Client: What surface does my minibinder cover on its target, a MerR family transcriptional regulator from Oxalobacteraceae?

The target is: MKIGELARKSGLTPSAIRFYEEQGLLAPISRTAAGYREYSNYAMERLHVIQVSKRLGFSLDVIKGMFGENGQCLKKEILERTETRLLEVEEQQEALARQHRELLALRAILRDESVSRPFCENLAVN

The starting binder is: SIRAEIRRLEARLREIRAQLAAASARYERQKAENRRKLASGELSRAEAHRELQAIESEHMRIAVPLHEQENEVEDRIRELRALL

In silico complex, binder last:
């Protein structure tokens, strides 16, 4: 199918599809005599995998590694990268949990009407 | 003439592609710096991931409109060549 049909079916612009091609995530199977790009039916599945993987926060270079030389999904590679992505998410969750605990402690200090001022001079964070 | 207009459009296409190449080179340098910061411990995994997402988003913001211009110029050249 031509880039215009692929764009319509995938919900992407032709320029976005061209961007993914330039990143090495997608390739046309042929060109017409006039030079128009043609894509296989597998292009739709690949764009879907790209879009899902982006929603899950995978970088474009990581997504590129999810496909083999024939365009097939590499299950073991995807699992390995998913485990790495989970570590990144877990680290972010822990950082947010620490911040949440610190904000709770600060709020308790600010709500305690028996605590004398100057509050800022004695703001010690443990 | 048609051929003169094609030559002008081809020059414009080369200019657009030069801009894309420059954007890609900047993008690659930013990714390399991000990897260096992660490897040195300057950034945590989560911080490095967040920075990389911002680098990718900025590159898309720059490159996608250039690809739009590239597509438009290519289409116009094809239209004109069909008249020869």
């Amino acid at each position: 199918m031509k880039i215009g049909e692929l764009a319509r079916k995938s919900g992407l612009t032709p320029s976005a599809i061209r961007f993914y091609e330039e990143q090495g995530l997608l390739a046309p199977i042929s060109r017409t005599a006039a030079g128009y790009r043609e894509y296989s039916n597998y292009a739709m599945e690949r764009l879907h995998v790209i879009q899902v993987s982006k929603r899950l926060g995978f970088s474009l270079d990581v997504i590129k590694g999810m496909f083999g030389e024939n365009g097939q999904c590499l299950k073991k590679e995807i699992l390995e990268r998913t485990e790495t992505r989970l570590l990144e998410v877990e680290e972010q969750q822990e950082a947010l949990a620490r911040q949440h605990r610190e904000l709770l402690a600060l709020r308790a200090i600010l709500r305690d009407e028996s605590v004398s001022r100057p509050f800022c001079e004695n703001l010690a964070v443990n | 003439s048609i051929r003169a207009e094609i030559r002008r459009l081809e020059a414009r296409l080369r200019e657009i592609r030069a801009q894309l190449a420059a954007a890609s080179a900047r993008y690659e340098r930013q990714k390399a710096e991000n990897r260096r910061k992660l490897a040195s411990g300057e950034l945590s995994r989560a911080e490095a991931h967040r920075e990389l997402q911002a680098i990718e988003s900025e590159h898309m913001r720059i490159a996608v409109p250039l690809h739009e211009q590239e597509n438009e110029v290519e289409d116009r050249i094809r239209e004109l060549r069909a008249l020869l």

Consultant: It covers a helical patch around target S15, R18 and F19, flanked by A34 to R37 on one side and by G57 to D61 and R85 to Q92 on the other. The binder's second helix makes most of the contacts. All structures and outcomes here are computed, by predicting each complex and scoring its interface, rather than measured.

Client: Call the best design so far the template. What does the first step, Q53L in the second helix, do?

Consultant: Q53 hydrogen-bonds to the backbone of target G57. The replacement scores above the start and becomes the template. Leucine rests against target S59, suggesting that nonpolar packing serves this loop better than that bond.

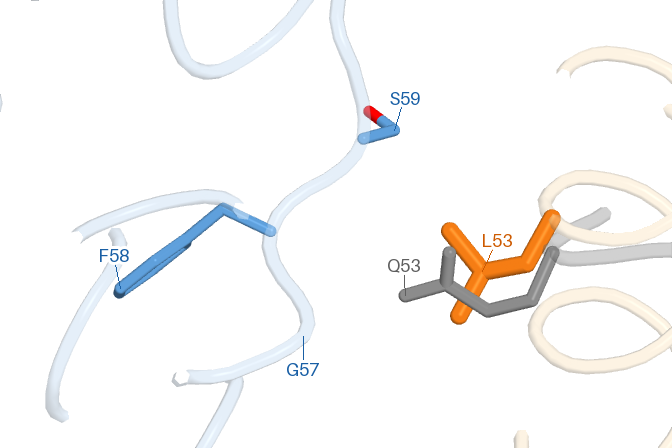
Q53L beside target G57, F58 and S59, with the old side chain gray, the new one orange and target residues blue. Here and below, any dashes link polar atoms that lie close in one sampled model; the description keeps to bonds found in a majority of the models.

Client: And H67F, further along that helix?

Consultant: H67 lies against target S15, R18, F19 and E22. The score is essentially unchanged, so histidine stays. Phenylalanine meets the same residues, and a new hydrogen bond from binder Y27 to target Q23 brings no net gain.

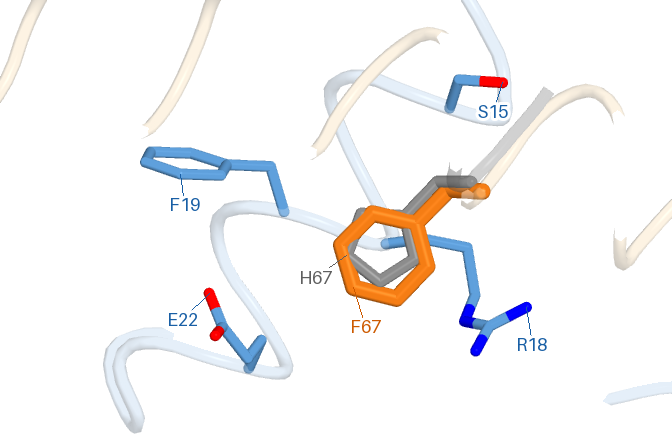
H67F among target S15, R18, F19 and E22.

Client: What about S57D?

Consultant: S57 has no steady partner on the target. This step ties with the template and is dropped. Aspartate only grazes target K54, probably too little for a useful charge pair.

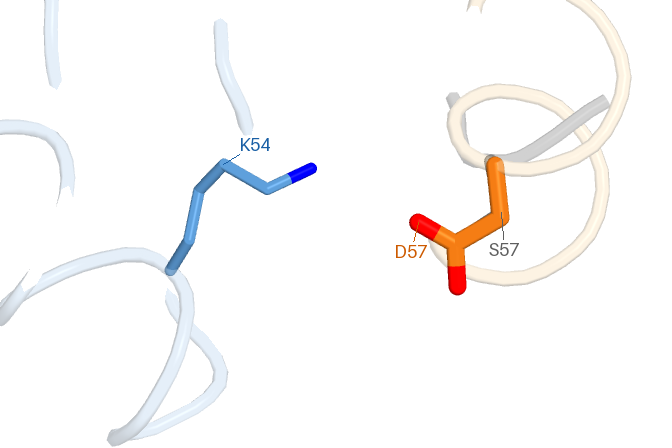
S57D near target K54.

Client: How does R78F fare, toward the helix's end?

Consultant: R78 hydrogen-bonds to the backbone of target A34 and G35 and leans on Y36, though near the target's positive R31 and R37. The replacement is computed to be unfavorable. Phenylalanine contacts A34 and Y36, which apparently cannot repay the lost hydrogen bonds.

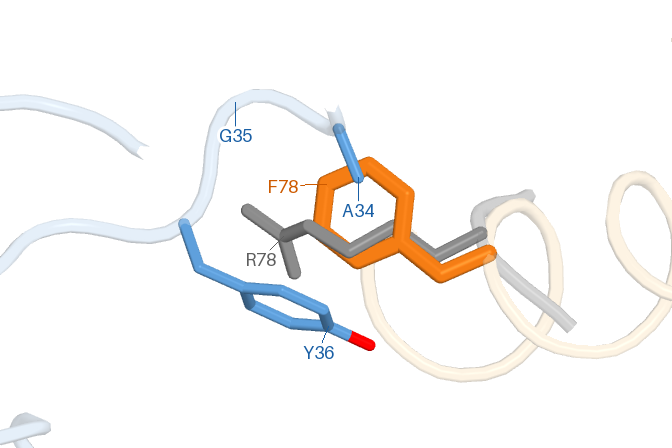
R78F with target A34, G35 and Y36.

Client: What happens with E70A?

Consultant: E70 lies against target R18 and forms a salt bridge with it. Alanine scores below the template. It makes no steady contact, so the lost charge pair is the likely cost.

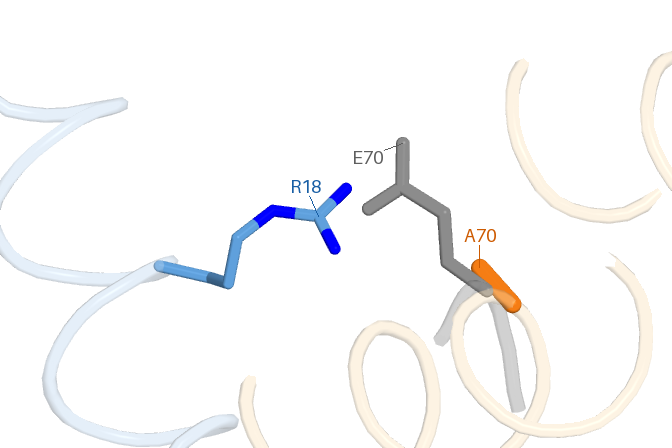
E70A beside target R18.

Client: And its neighbor, N71Y?

Consultant: N71 hydrogen-bonds to target R18. Tyrosine is inferior by the score. It reaches target I3 and P14 but gives up R18, and its ring may be too bulky to sit well here.

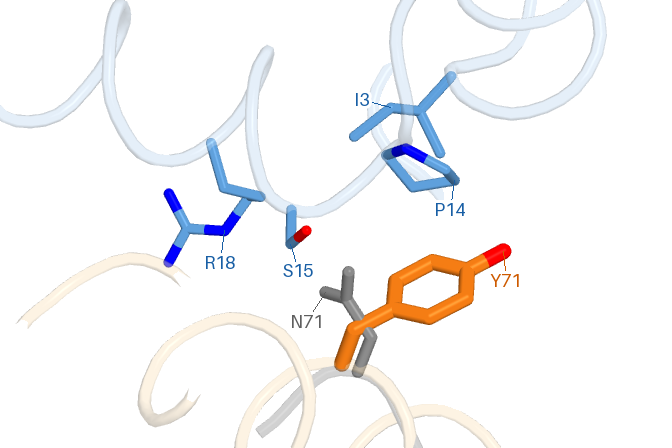
N71Y with target I3, P14, S15 and R18.

Client: What does H59L do, in mid-helix?

Consultant: H59 sits against target F19. The replacement is computed to be favorable and joins Q53L in the template. Leucine touches the same ring, which plausibly prefers a fully nonpolar neighbor.

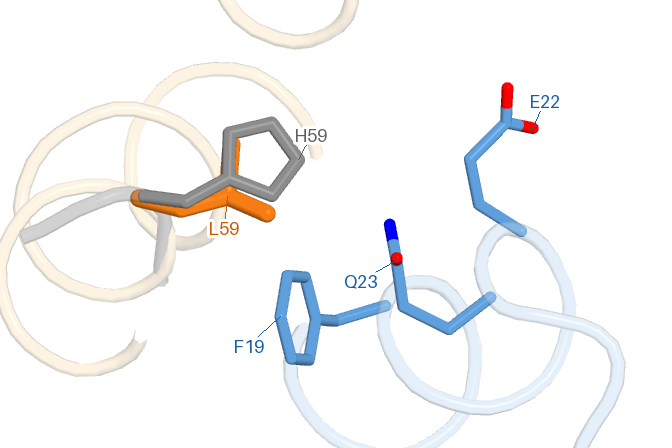
H59L near target F19, E22 and Q23.

Client: How does H67F behave on this template?

Consultant: H67 still touches target S15, R18, F19 and E22. Here phenylalanine scores below the template. It keeps those partners, but binder V64 loses its packing against F19, as does binder E70 against R18, so the larger ring may unsettle its neighbors.

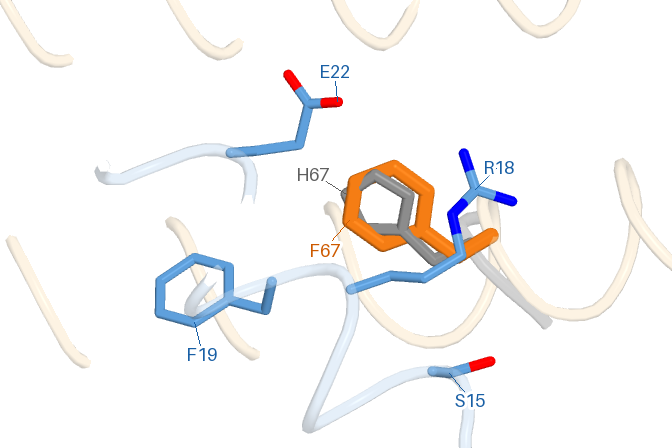
H67F against target S15, R18, F19 and E22.

Client: What about H49A, early in the second helix?

Consultant: H49 hydrogen-bonds to the backbone of target G57 and rests on target R85. This step is computed to be unfavorable. Alanine touches target E88 instead, and binder L53 leaves target S59. New bonds from neighboring binder residues to target E91 apparently do not compensate.

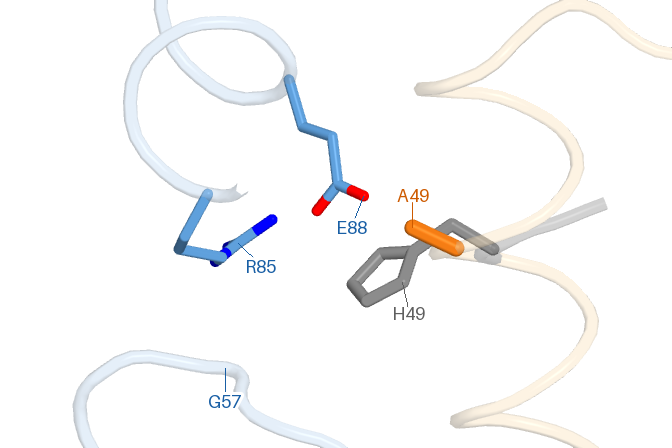
H49A with target G57, R85 and E88.

Client: And N71L?

Consultant: The template's asparagine still has its hydrogen bond to target R18. Leucine is superior by the score and is carried forward. It packs against target I3 and P14 while staying in contact with R18, unlike tyrosine. A medium-sized aliphatic side chain seems to fit this largely nonpolar spot.

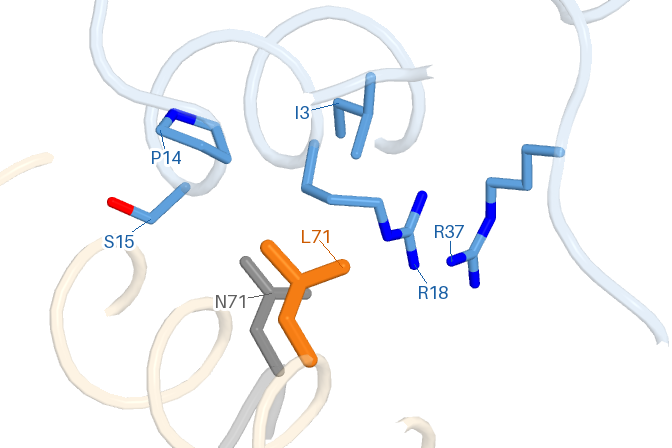
N71L among target I3, P14, S15, R18 and R37.

Client: What does Y27H do, over in the first helix?

Consultant: Y27 only brushes target Q23 and L60. The score holds level, and the template stands. Histidine has no steady contact, suggesting that the tyrosine contributes little.

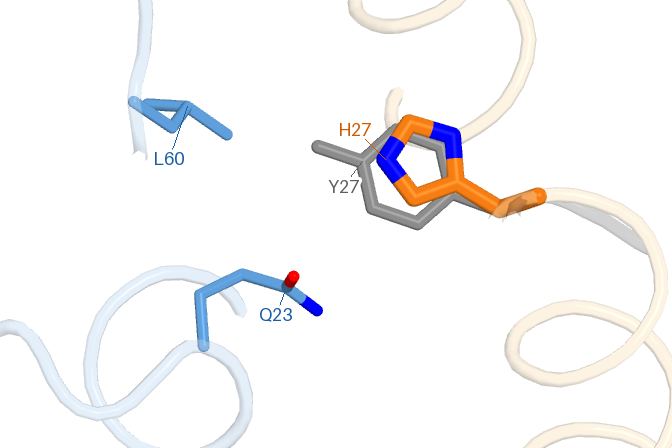
Y27H near target Q23 and L60.

Client: And H67F, with binder L71 in place?

Consultant: Histidine's partners remain target S15, R18, F19 and E22. The result is a tie, so H67 stays. Phenylalanine keeps them all, and binder V64 again loses target F19, so that loss alone cannot explain the earlier drop.

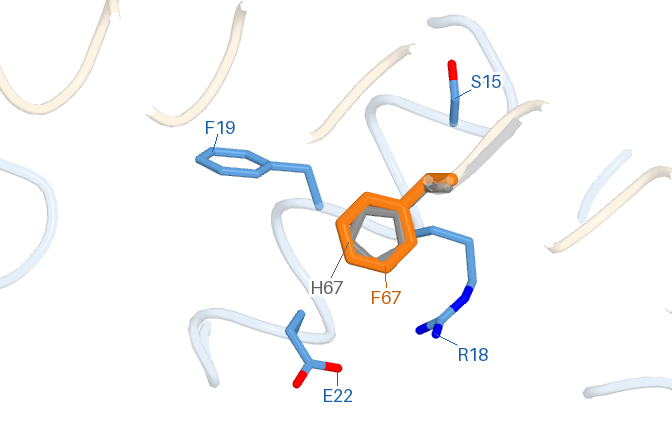
H67F beside target S15, R18, F19 and E22.

Client: How about Y27F?

Consultant: Y27 has just its glancing contact with target Q23 and L60. The replacement scores about the same and is set aside. Phenylalanine still skims Q23, so the hydroxyl appears dispensable.

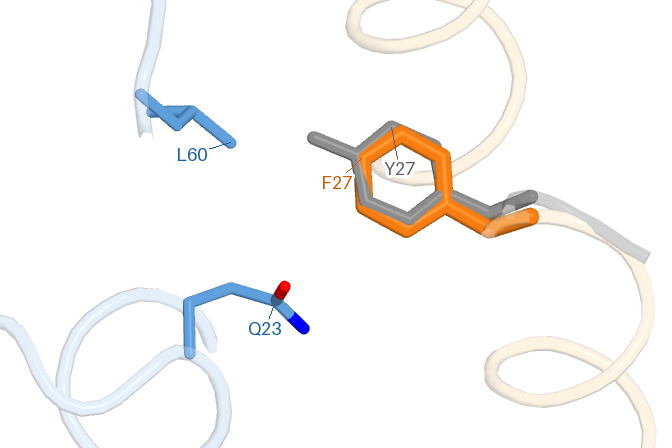
Y27F with target Q23 and L60.

Client: And the smaller Y27T?

Consultant: This removes the ring that skirts target Q23 and L60. Again the score shows no real change, and tyrosine stays. Threonine makes no lasting contact, consistent with a position at the rim of the interface.

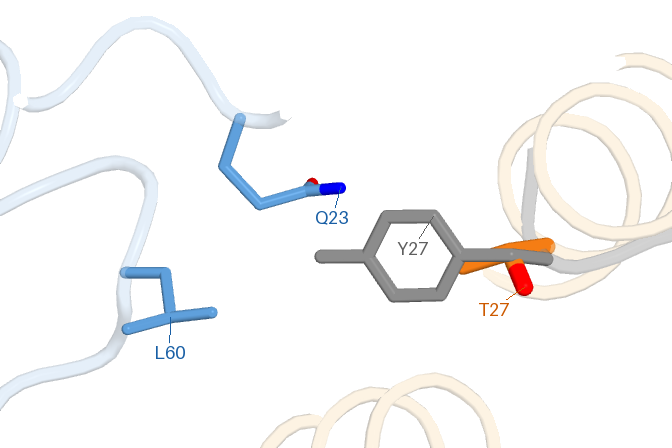
Y27T near target Q23 and L60.

Client: Back on the second helix, what does E74Y do?

Consultant: E74 forms a salt bridge with target R37. Tyrosine is inferior to the template by the score. It finds no steady partner, so it probably gives up a charge pair for nothing.

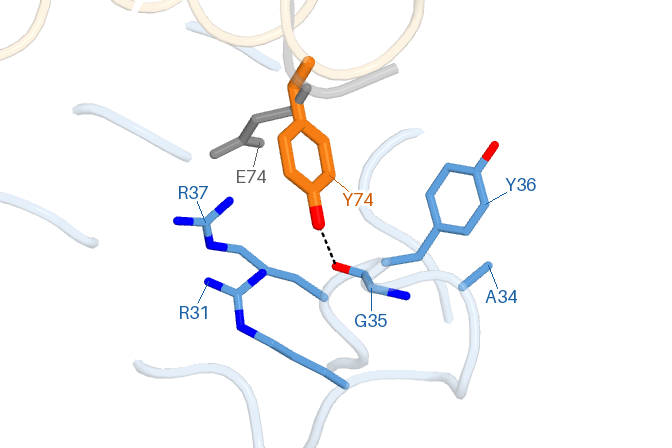
E74Y with target R31, A34, G35, Y36 and R37.

Client: What about L71K?

Consultant: L71 nestles against target I3, P14 and R18. Lysine scores far below the template. It retains only P14, and binder E74 switches its salt bridge from target R37 to R18. The likely trouble is lost nonpolar packing, plus a positive charge near those arginines.

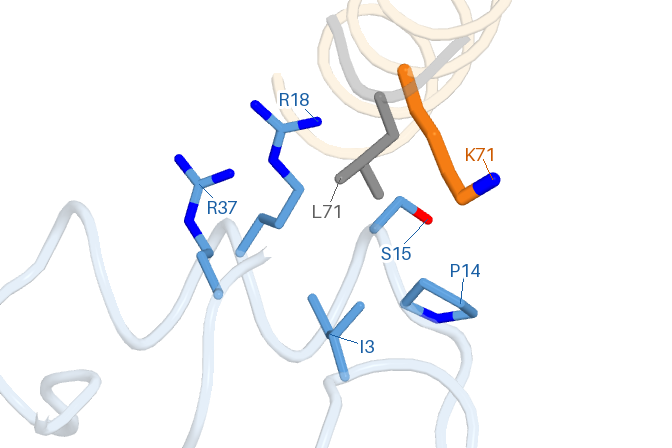
L71K among target I3, P14, S15, R18 and R37.

Client: How does V64D fare?

Consultant: V64 touches target F19. The step is computed to be neutral, and valine stays. Aspartate hydrogen-bonds to target S15 instead, perhaps an even trade.

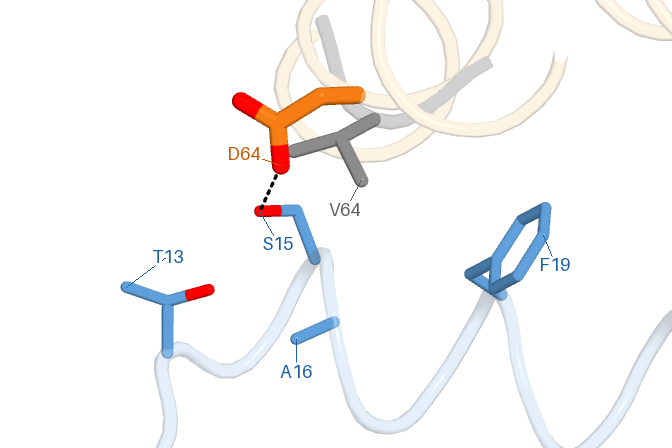
V64D near target T13, S15, A16 and F19.

Client: And R78F on the present template?

Consultant: R78 now just rests against target A34 and Y36, without its backbone hydrogen bonds. Phenylalanine scores level with it and is not adopted. The ring covers target A34, G35 and Y36. With no hydrogen bonds to lose, the exchange plausibly costs less than before.

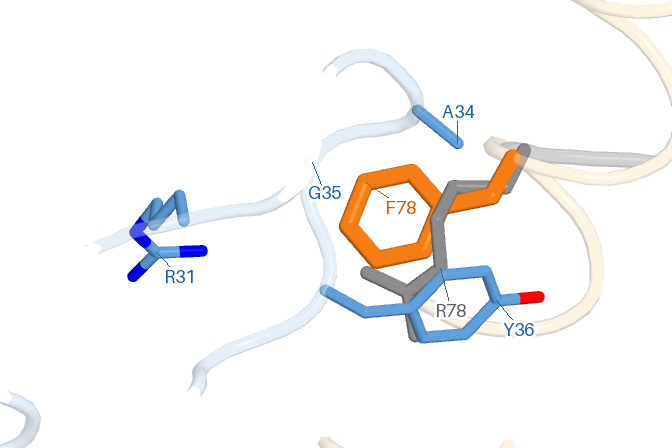
R78F beside target R31, A34, G35 and Y36.

Client: What does E68S do?

Consultant: E68 makes only faint contact with target S15. The score hardly moves, leaving the template as it is. Serine's contact is just as faint, so neither side chain seems to matter much.

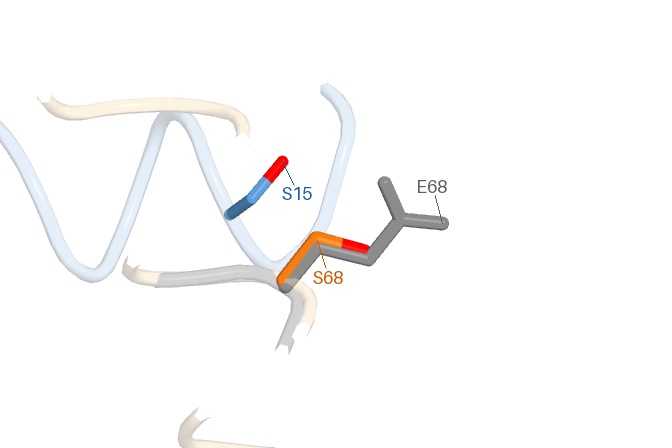
E68S near target S15.

Client: Which design comes out best overall?

Consultant: Q53L/H59L/N71L, which scores far above the start and has a confidently predicted interface.

Its sequence is: SIRAEIRRLEARLREIRAQLAAASARYERQKAENRRKLASGELSRAEAHRELLAIESELMRIAVPLHEQELEVEDRIRELRALL

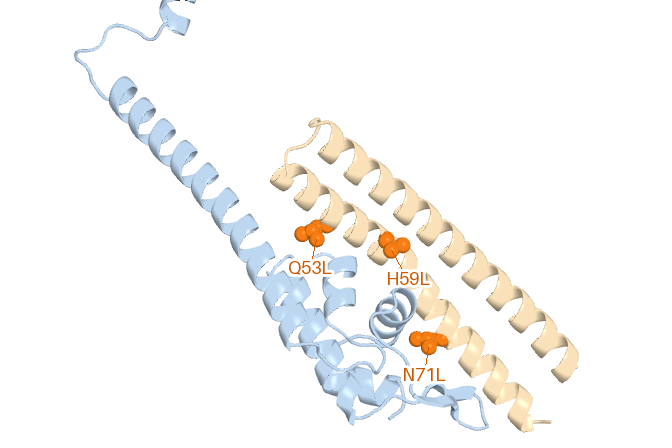
The final complex, with the target pale blue, the binder pale orange and the side chains that differ from the start as orange spheres.

Client: So what does this target want from a binder?

Consultant: The predictions favor a helix with leucine at binder position 53 against target S59, at 59 against target F19, and at 71 against target I3, P14 and R18. Binder M60, A63, V64 and H67 complete the cover over F19, though position 64 also accepts aspartate.

They also favor keeping polar anchors around that packing: binder H49 for the backbone of target G57, and the binder's acidic E70 and E74 for target R18 and R37. Binder E56 bonds to the backbone of target L60, and binder K31 pairs with target D61, but no step tests them.

On the binder, the predictions argue against lysine or tyrosine at 71, against stripping the anchors at 49, 70 and 74, and against replacing R78 where it bonds to the target's backbone. Phenylalanine at 67 is at best neutral, and the replacements at the peripheral positions 27, 57 and 68 bring no computed gain.